The starting design is a 73-residue minibinder against a MaoC domain-containing dehydratase from Salinisphaera.

Target sequence: MIAFDDLMPGQVVVLGPTGASRDEVLAFARAYDPQPFHLSDEAASQTYFGRLSASGWHTGALMLDLLINNPDWPLACRGCHEIRDLRWRAPVYPDDRLSARVTVIDCDVPEAQGAGRVTLDLLLSNQDDATVAQMTAVLAVARRI

Starting binder sequence: MTKEEKRVEEFKELMDRLNEIFEEHGLDPEDEVEDYFELFYSLSFAQLYPDVDVDEEVEELREIVEELEEKYN

The two are predicted to dock like this:
Amino acid sequence: MIAFDDLMPGQVVVLGPTGASRDEVLAFARAYDPQPFHLSDEAASQTYFGRLSASGWHTGALMLDLLINNPDWPLACRGCHEIRDLRWRAPVYPDDRLSARVTVIDCDVPEAQGAGRVTLDLLLSNQDDATVAQMTAVLAVARRI
Amino acid sequence: MTKEEKRVEEFKELMDRLNEIFEEHGLDPEDEVEDYFELFYSLSFAQLYPDVDVDEEVEELREIVEELEEKYN
Repeated sequence: MIAFDDLMPGQVVVLGPTGASRDEVLAFARAYDPQPFHLSDEAASQTYFGRLSASGWHTGALMLDLLINNPDWPLACRGCHEIRDLRWRAPVYPDDRLSARVTVIDCDVPEAQGAGRVTLDLLLSNQDDATVAQMTAVLAVARRI
Repeated sequence: MTKEEKRVEEFKELMDRLNEIFEEHGLDPEDEVEDYFELFYSLSFAQLYPDVDVDEEVEELREIVEELEEKYN
């Protein structure tokens, strides 16, 4: 477990790979972002996407998942207070291999309840080293007892 | 072909040229065009719904392509 006390500004970690299967892309889009180029290759082939692509919001979910559900960086996250400056930079396709470079920007001294606020920058890249998305996450991270 | 459909076709041609310039010169789209992916999405949307107005995107993109042509070619 990585606690608030284990973090310091300037730390960098690389997390991944992650991605979404075709079935996962379709399920997410049907539920949350049913644009034609996220729902079928046929529709996407008529567009500059060229093939089925994941919703940008699905990409956002993958970035958060890397932060909170990664066995190689088991952050003691209690919640997400804020996402800032989420930007989508390139399409994400089924079975892309995505990796995040995570930088600790700030560690703010916490309330009395045993959690600190950690500000993280994430830069998400694909297998071709193209940046596909970025965001800043402000998380509540548990303190070490 | 409608006026709008002709504009969407021009939008695609400019995006294709932009991407050719990036490839020819080893350029990162993010370094050269701040809102590159927004243009990518706008074109894709307009290709499905061709009666949308893309005049501003086309004019902006034409200027960008002209600037990059002058800078690198």

Every structure and binding effect here is predicted by a model, and none is an experimental finding.

The binder's first two helices surround Y48 in a target loop. Helix 2 also lies against target P36, F37, T47 and F49 and reaches the W88 to P91 stretch, while the loop between the helices passes target R87, R89 and T131. Substitutions always refer to the binder, and each mutant is compared with the parent, the best design so far.

## Mutant 1: Q47H and L48E

Q: Binder Q47 rests on target T47 and hydrogen-bonds to the target Y48 backbone. Binder L48 covers target P36, F37 and T47. How do Q47H and L48E rate as modifications?

A: Very harmful to predicted binding, so the parent stays. The mutant cannot be placed reliably on the target. A charge on a nonpolar patch and a disrupted hydrogen bond are both plausible causes.

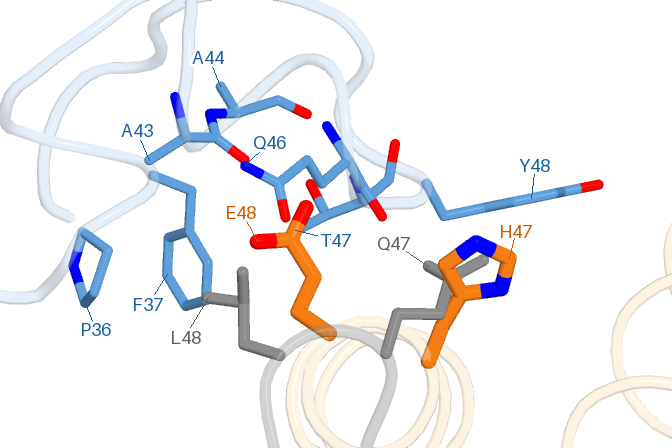
Q47H and L48E overlaid on the parent's pose near target P36, F37, T47 and Y48, with old side chains gray, new ones orange and target residues blue. Here and below, any dashes link polar atoms that lie close in one sampled model; only those that persist from model to model count as bonds in the text.

## Mutant 2: Y41D and Y49F

Q: Binder Y41 lies against target F37 and F49, while binder Y49 grazes target P36. Do Y41D and Y49F improve, impair or maintain binding?

A: They are predicted to impair it, and both are dropped. The new phenylalanine settles onto target P36, but D41 only skims target F49, and binder L48 leaves target F37. Lost aromatic packing is a likely cause, though neither substitution is tested alone.

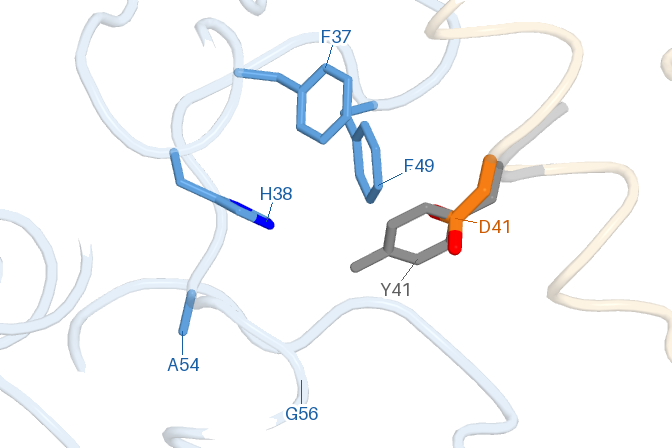
Y41D beside target F37, H38 and F49.

## Mutant 3: F37E and F40Y

Q: Binder F37 nestles among target F49 and W88 to P91, and binder F40 meets target Y48, F49 and P91. With a budget only for improvements, does F37E with F40Y qualify?

A: It doesn't; predicted binding goes down and the parent stays. Y40 keeps the old contacts, but E37 holds only target W88 and A90. Glutamate probably fills this largely nonpolar site poorly, although the added hydroxyl at 40 may also cost something.

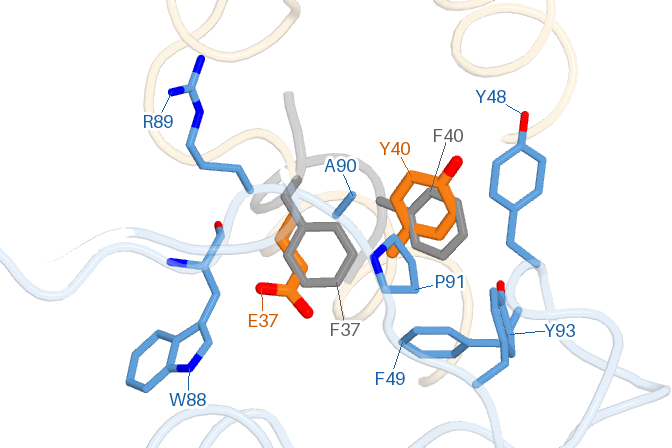
F37E and F40Y among target Y48, F49 and W88 to P91.

## Mutant 4: D28E and F45Y

Q: Binder D28, in the loop, has no lasting target contact, and binder F45 brushes target Q35 and F37. Does the binder bind better with D28E and F45Y?

A: Yes, better in the prediction, and this mutant becomes the parent. E28 still has no stable partner, Y45 remains peripheral, and binder K12 slips off target Y48. These contacts do not explain the gain.

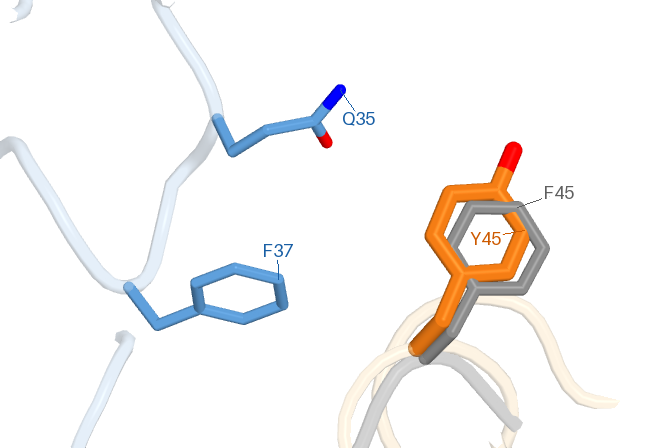
F45Y near target Q35 and F37.

## Mutant 5: L48H

Q: Binder L48 spans target P36, F37 and T47. Can L48H be regarded as beneficial for engaging the target?

A: No, it is predicted to be detrimental and is set aside. H48 reaches only target P36. Like the earlier glutamate, polar histidine seems a poor match for a patch that leucine covers well.

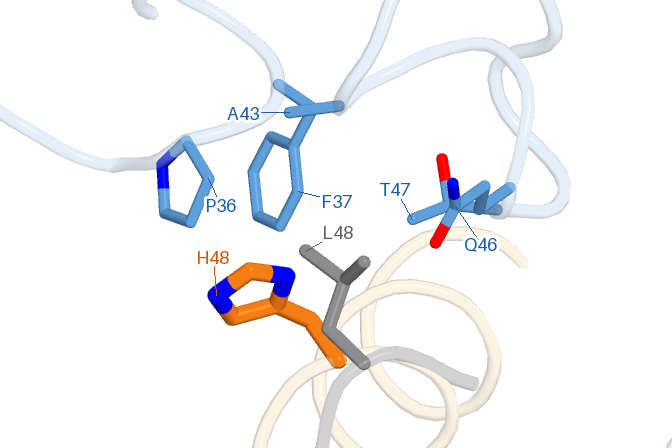
L48H facing target P36, F37 and T47.

## Mutant 6: L43F

Q: Binder L43 leans on target Y48. Is there any binding benefit from L43F?

A: None; it is a predicted liability, so leucine stays. F43 still meets target Y48, and binder Q47 and Y49 pick up target Q46 and P36, respectively. No lost contact explains the result, but a rigid ring may fit this space less comfortably.

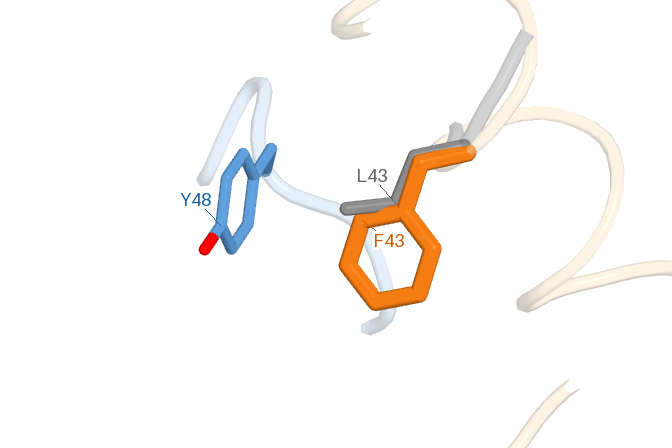
L43F next to target Y48.

## Mutant 7: L43Y

Q: With binder L43 still against target Y48, how does L43Y rate?

A: Harmful, by the prediction, and the parent is unchanged. Y43 keeps the contact and binder E34 gains a salt bridge to target R87, but binder D16 loses its hydrogen bonds to target Y48. Both aromatic replacements fare worse, which suggests limited room here.

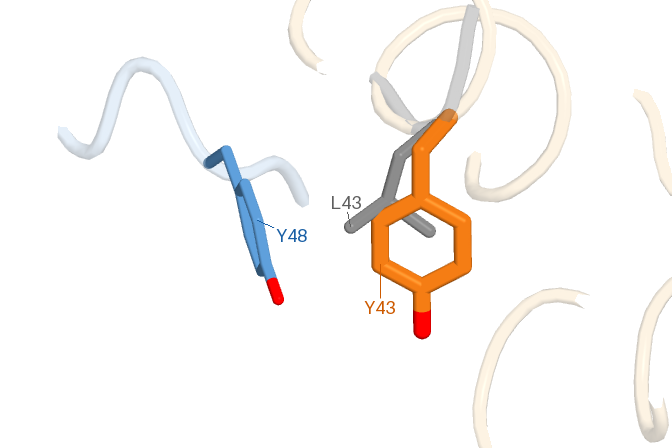
L43Y alongside target Y48.

## Mutant 8: E30Q and F37E

Q: Binder E30 lies along target R89, and binder F37 sits between target F49 and the W88 to P91 stretch. Do E30Q and F37E improve, impair or maintain binding?

A: They are expected to impair it severely, and neither is kept. Q30 adds a hydrogen bond to the target T131 backbone, while E37 stays along the stretch but loses target F49. Both F37E mutants lose that contact, which points toward the missing ring without isolating its effect.

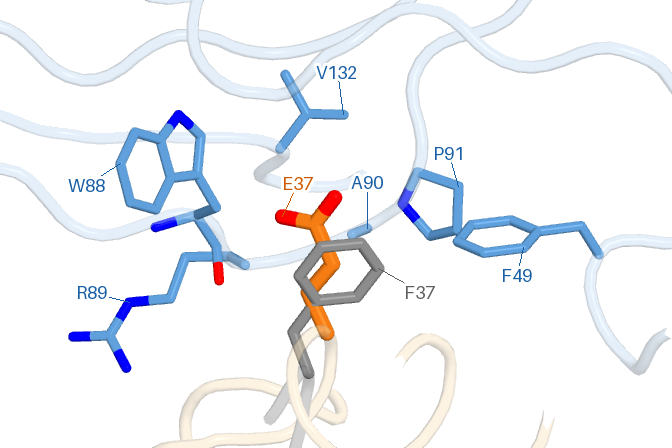
F37E with target F49 and W88 to P91.

## Mutant 9: D16W

Q: Binder D16 hydrogen-bonds to target Y48. If only improvements are worth making, does D16W qualify?

A: It doesn't; predicted binding falls sharply, so aspartate stays. W16 finds no lasting target contact. Tryptophan lacks the carboxylate that can accept a hydrogen bond from a tyrosine hydroxyl, and its bulk apparently offers nothing in exchange.

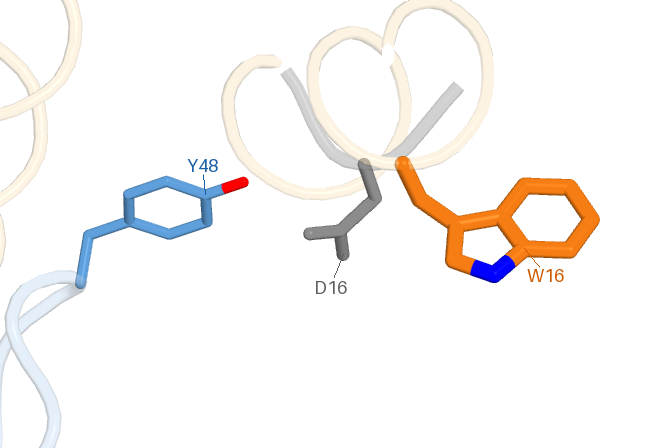
D16W near target Y48.

## Mutant 10: E30A

Q: Binder E30 rests against target R89. Does the binder bind better with E30A?

A: Yes, modelled binding is better, and E30A enters the parent. Alanine keeps the contact with target R89, and binder E34 forms a salt bridge to target R87. A small side chain may let the loop settle more easily against the target.

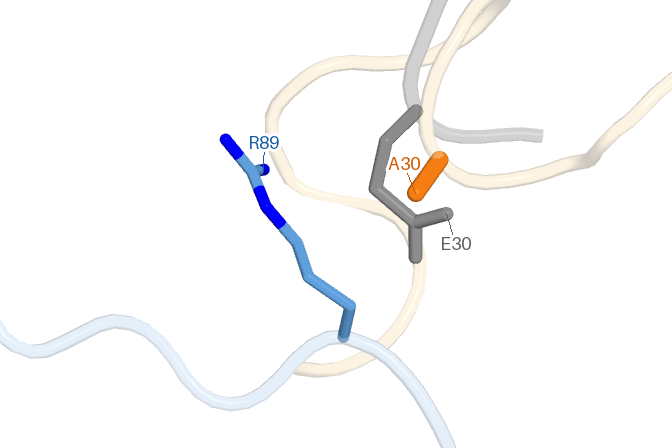
E30A beside target R89.

## Mutant 11: N19D and E28D

Q: Binder N19 hydrogen-bonds to target Y48, and in the current parent binder E28 hydrogen-bonds to the target T131 backbone. Can N19D with E28D be regarded as beneficial?

A: Yes, the pair is predicted to be beneficial, and both are carried forward. D19 keeps its hydrogen bond and also presses against target Y48. D28, the starting residue restored, touches target A130 and adds hydrogen bonding to target T131. Binder A30 now meets target T131 and hydrogen-bonds through the backbone to target R89, a link binder E34 gives up. A closer fit at either site could account for the gain.

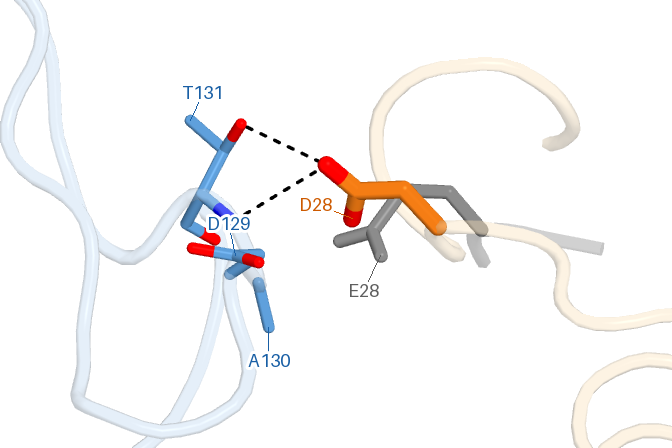
E28D by target D129, A130 and T131.

## Mutant 12: M15A and S44Q

Q: Binder M15 lies against target Y48, with a backbone hydrogen bond. Binder S44 tucks against target F37, T47 and F49 and hydrogen-bonds to the backbone of target Y48 and F49. Is there any benefit from M15A with S44Q?

A: None; they are a major predicted liability and are discarded. A15 still touches target Y48 but loses the hydrogen bond. Q44 bonds to target T47 instead of the Y48 and F49 backbone. Glutamine may be too long for serine's niche, and alanine may give target Y48 too little support.

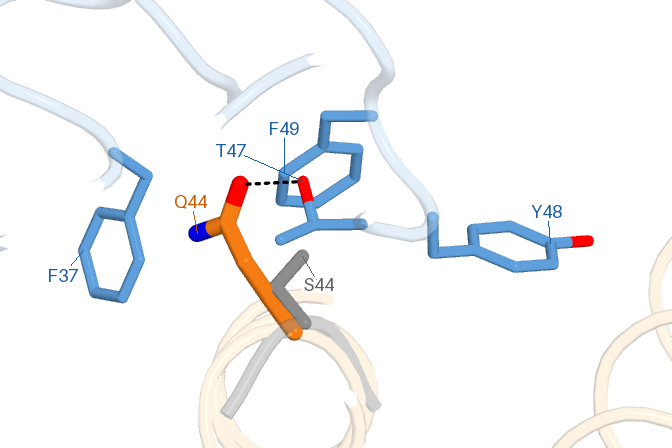
S44Q among target F37, T47, Y48 and F49.

## Mutant 13: A30E

Q: Binder A30 touches target R89 and T131, with a backbone hydrogen bond to the arginine. How does A30E rate?

A: Harmful, according to the model, so alanine remains. E30 makes a salt bridge to target R89 but loses the backbone bond and the T131 contact. Binder D28 also lets go of target A130 and the T131 backbone. The close fit of the loop seems worth more than this charge pair.

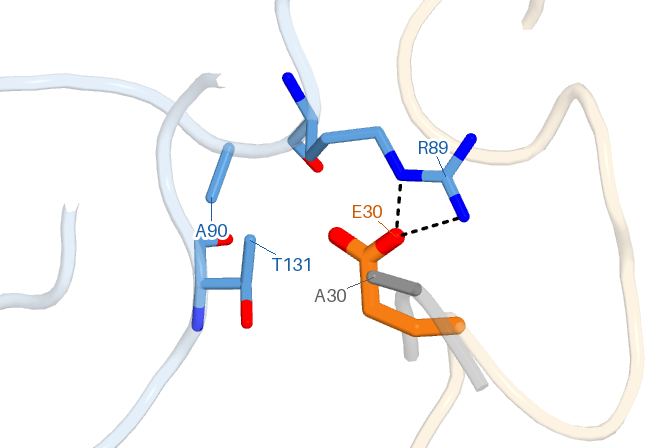
A30E near target R89, A90 and T131.

## Mutant 14: M15T and V33M

Q: Binder M15 flanks target Y48, and binder V33 lightly brushes target R89. Do M15T and V33M improve, impair or maintain binding?

A: They are predicted to impair it greatly, and the parent stays. The model finds no dependable bound arrangement. Both mutants that shorten binder M15 fare badly, hinting that its length matters, but each carries a second substitution.

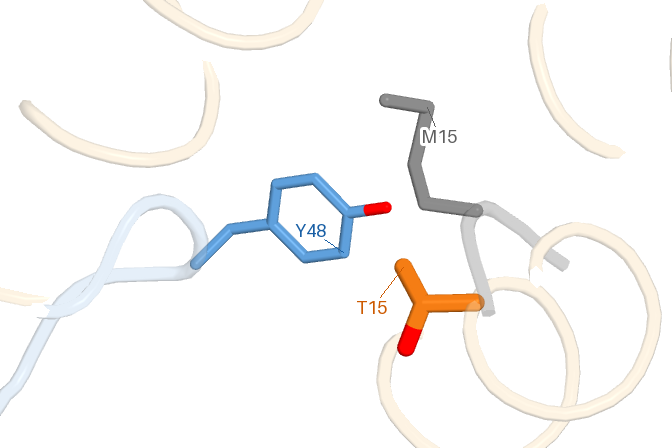
M15T beside target Y48.

## Mutant 15: A30Y and F40L

Q: Binder A30 sits close to target R89 and T131, and binder F40 bridges target Y48, F49 and P91. Does A30Y with F40L qualify as an improvement?

A: It doesn't; computed binding drops steeply, and neither is retained. The binder shifts on the target, with Y30 lying on target A90 and P91. L40 loses target P91, and binder D28 leaves target A130 and T131. The bulky tyrosine may displace the loop.

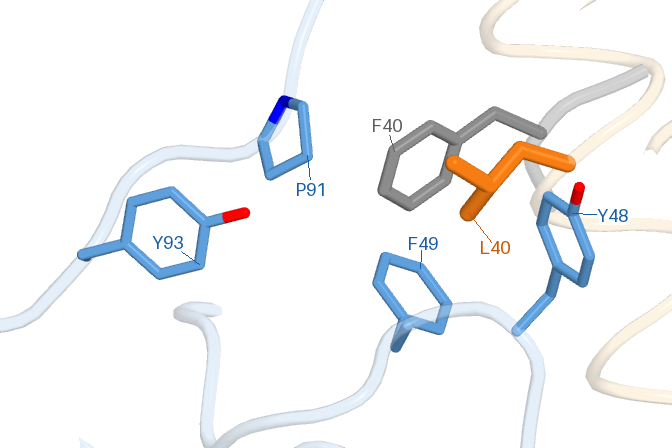
F40L, from the double mutant, among target Y48, F49 and P91.

## Mutant 16: F40L

Q: Binder F40 contacts target Y48, F49 and P91. Does the binder bind better with F40L alone?

A: No, worse in the prediction, so phenylalanine stays. L40 reaches the same target residues, but probably covers them less fully than a ring. The decline is milder than in the double mutant, suggesting that A30Y does harm of its own.

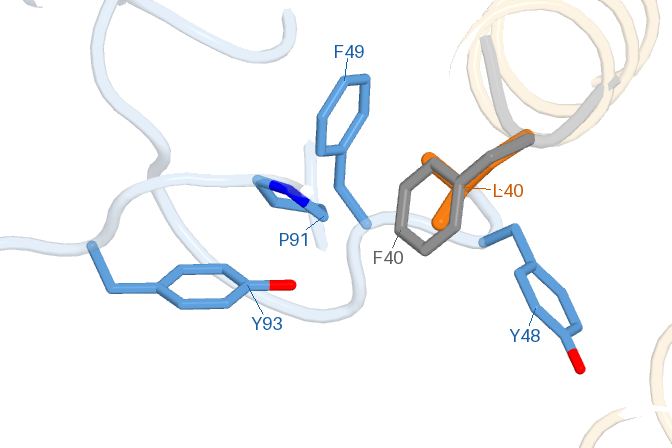
F40L alone, facing target Y48, F49 and P91.

## The final design

The best design is mutant 11, which differs from the start by N19D, E30A and F45Y. It is predicted to bind far better than the starting design, with a confidently modelled interface.

Final binder sequence: MTKEEKRVEEFKELMDRLDEIFEEHGLDPADEVEDYFELFYSLSYAQLYPDVDVDEEVEELREIVEELEEKYN

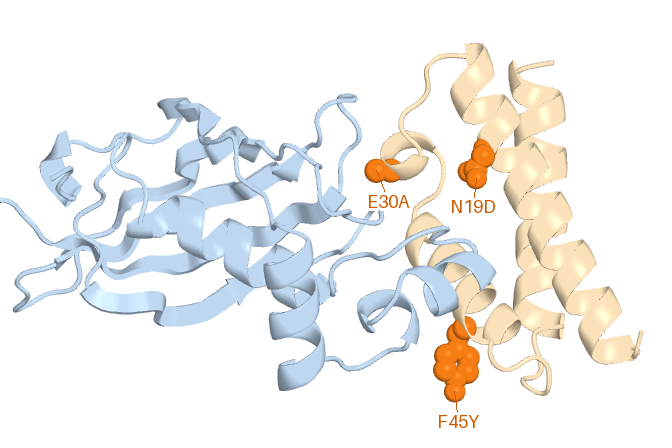
The final complex, with the target pale blue, the binder pale orange and side chains that differ from the start as orange spheres.

## What this target wants

The predictions favor enclosing target Y48 with both hydrogen bonds and nonpolar packing. Binder D16 and D19 supply carboxylates, M15 and L43 provide aliphatic walls, and S44 and Q47 reach the target backbone. Tryptophan at 16 and aromatic rings at 43 are disfavored.

Along helix 2, they favor aromatic binder residues F37, F40 and Y41 around target F49, and leucine at 48 over target P36 and F37. Acidic replacements at 37, 41 and 48, glutamine at 44 and shorter residues at 15 all look risky, although that evidence comes only from double mutants. Leucine at 40 and histidine at 48 each weaken predicted binding alone.

In the binder's loop, the predictions favor a small residue at 30, close to target R89, with D28 reaching target T131 and E34 pairing with target R87. Long or bulky side chains at 30 are best avoided, even one that offers a salt bridge.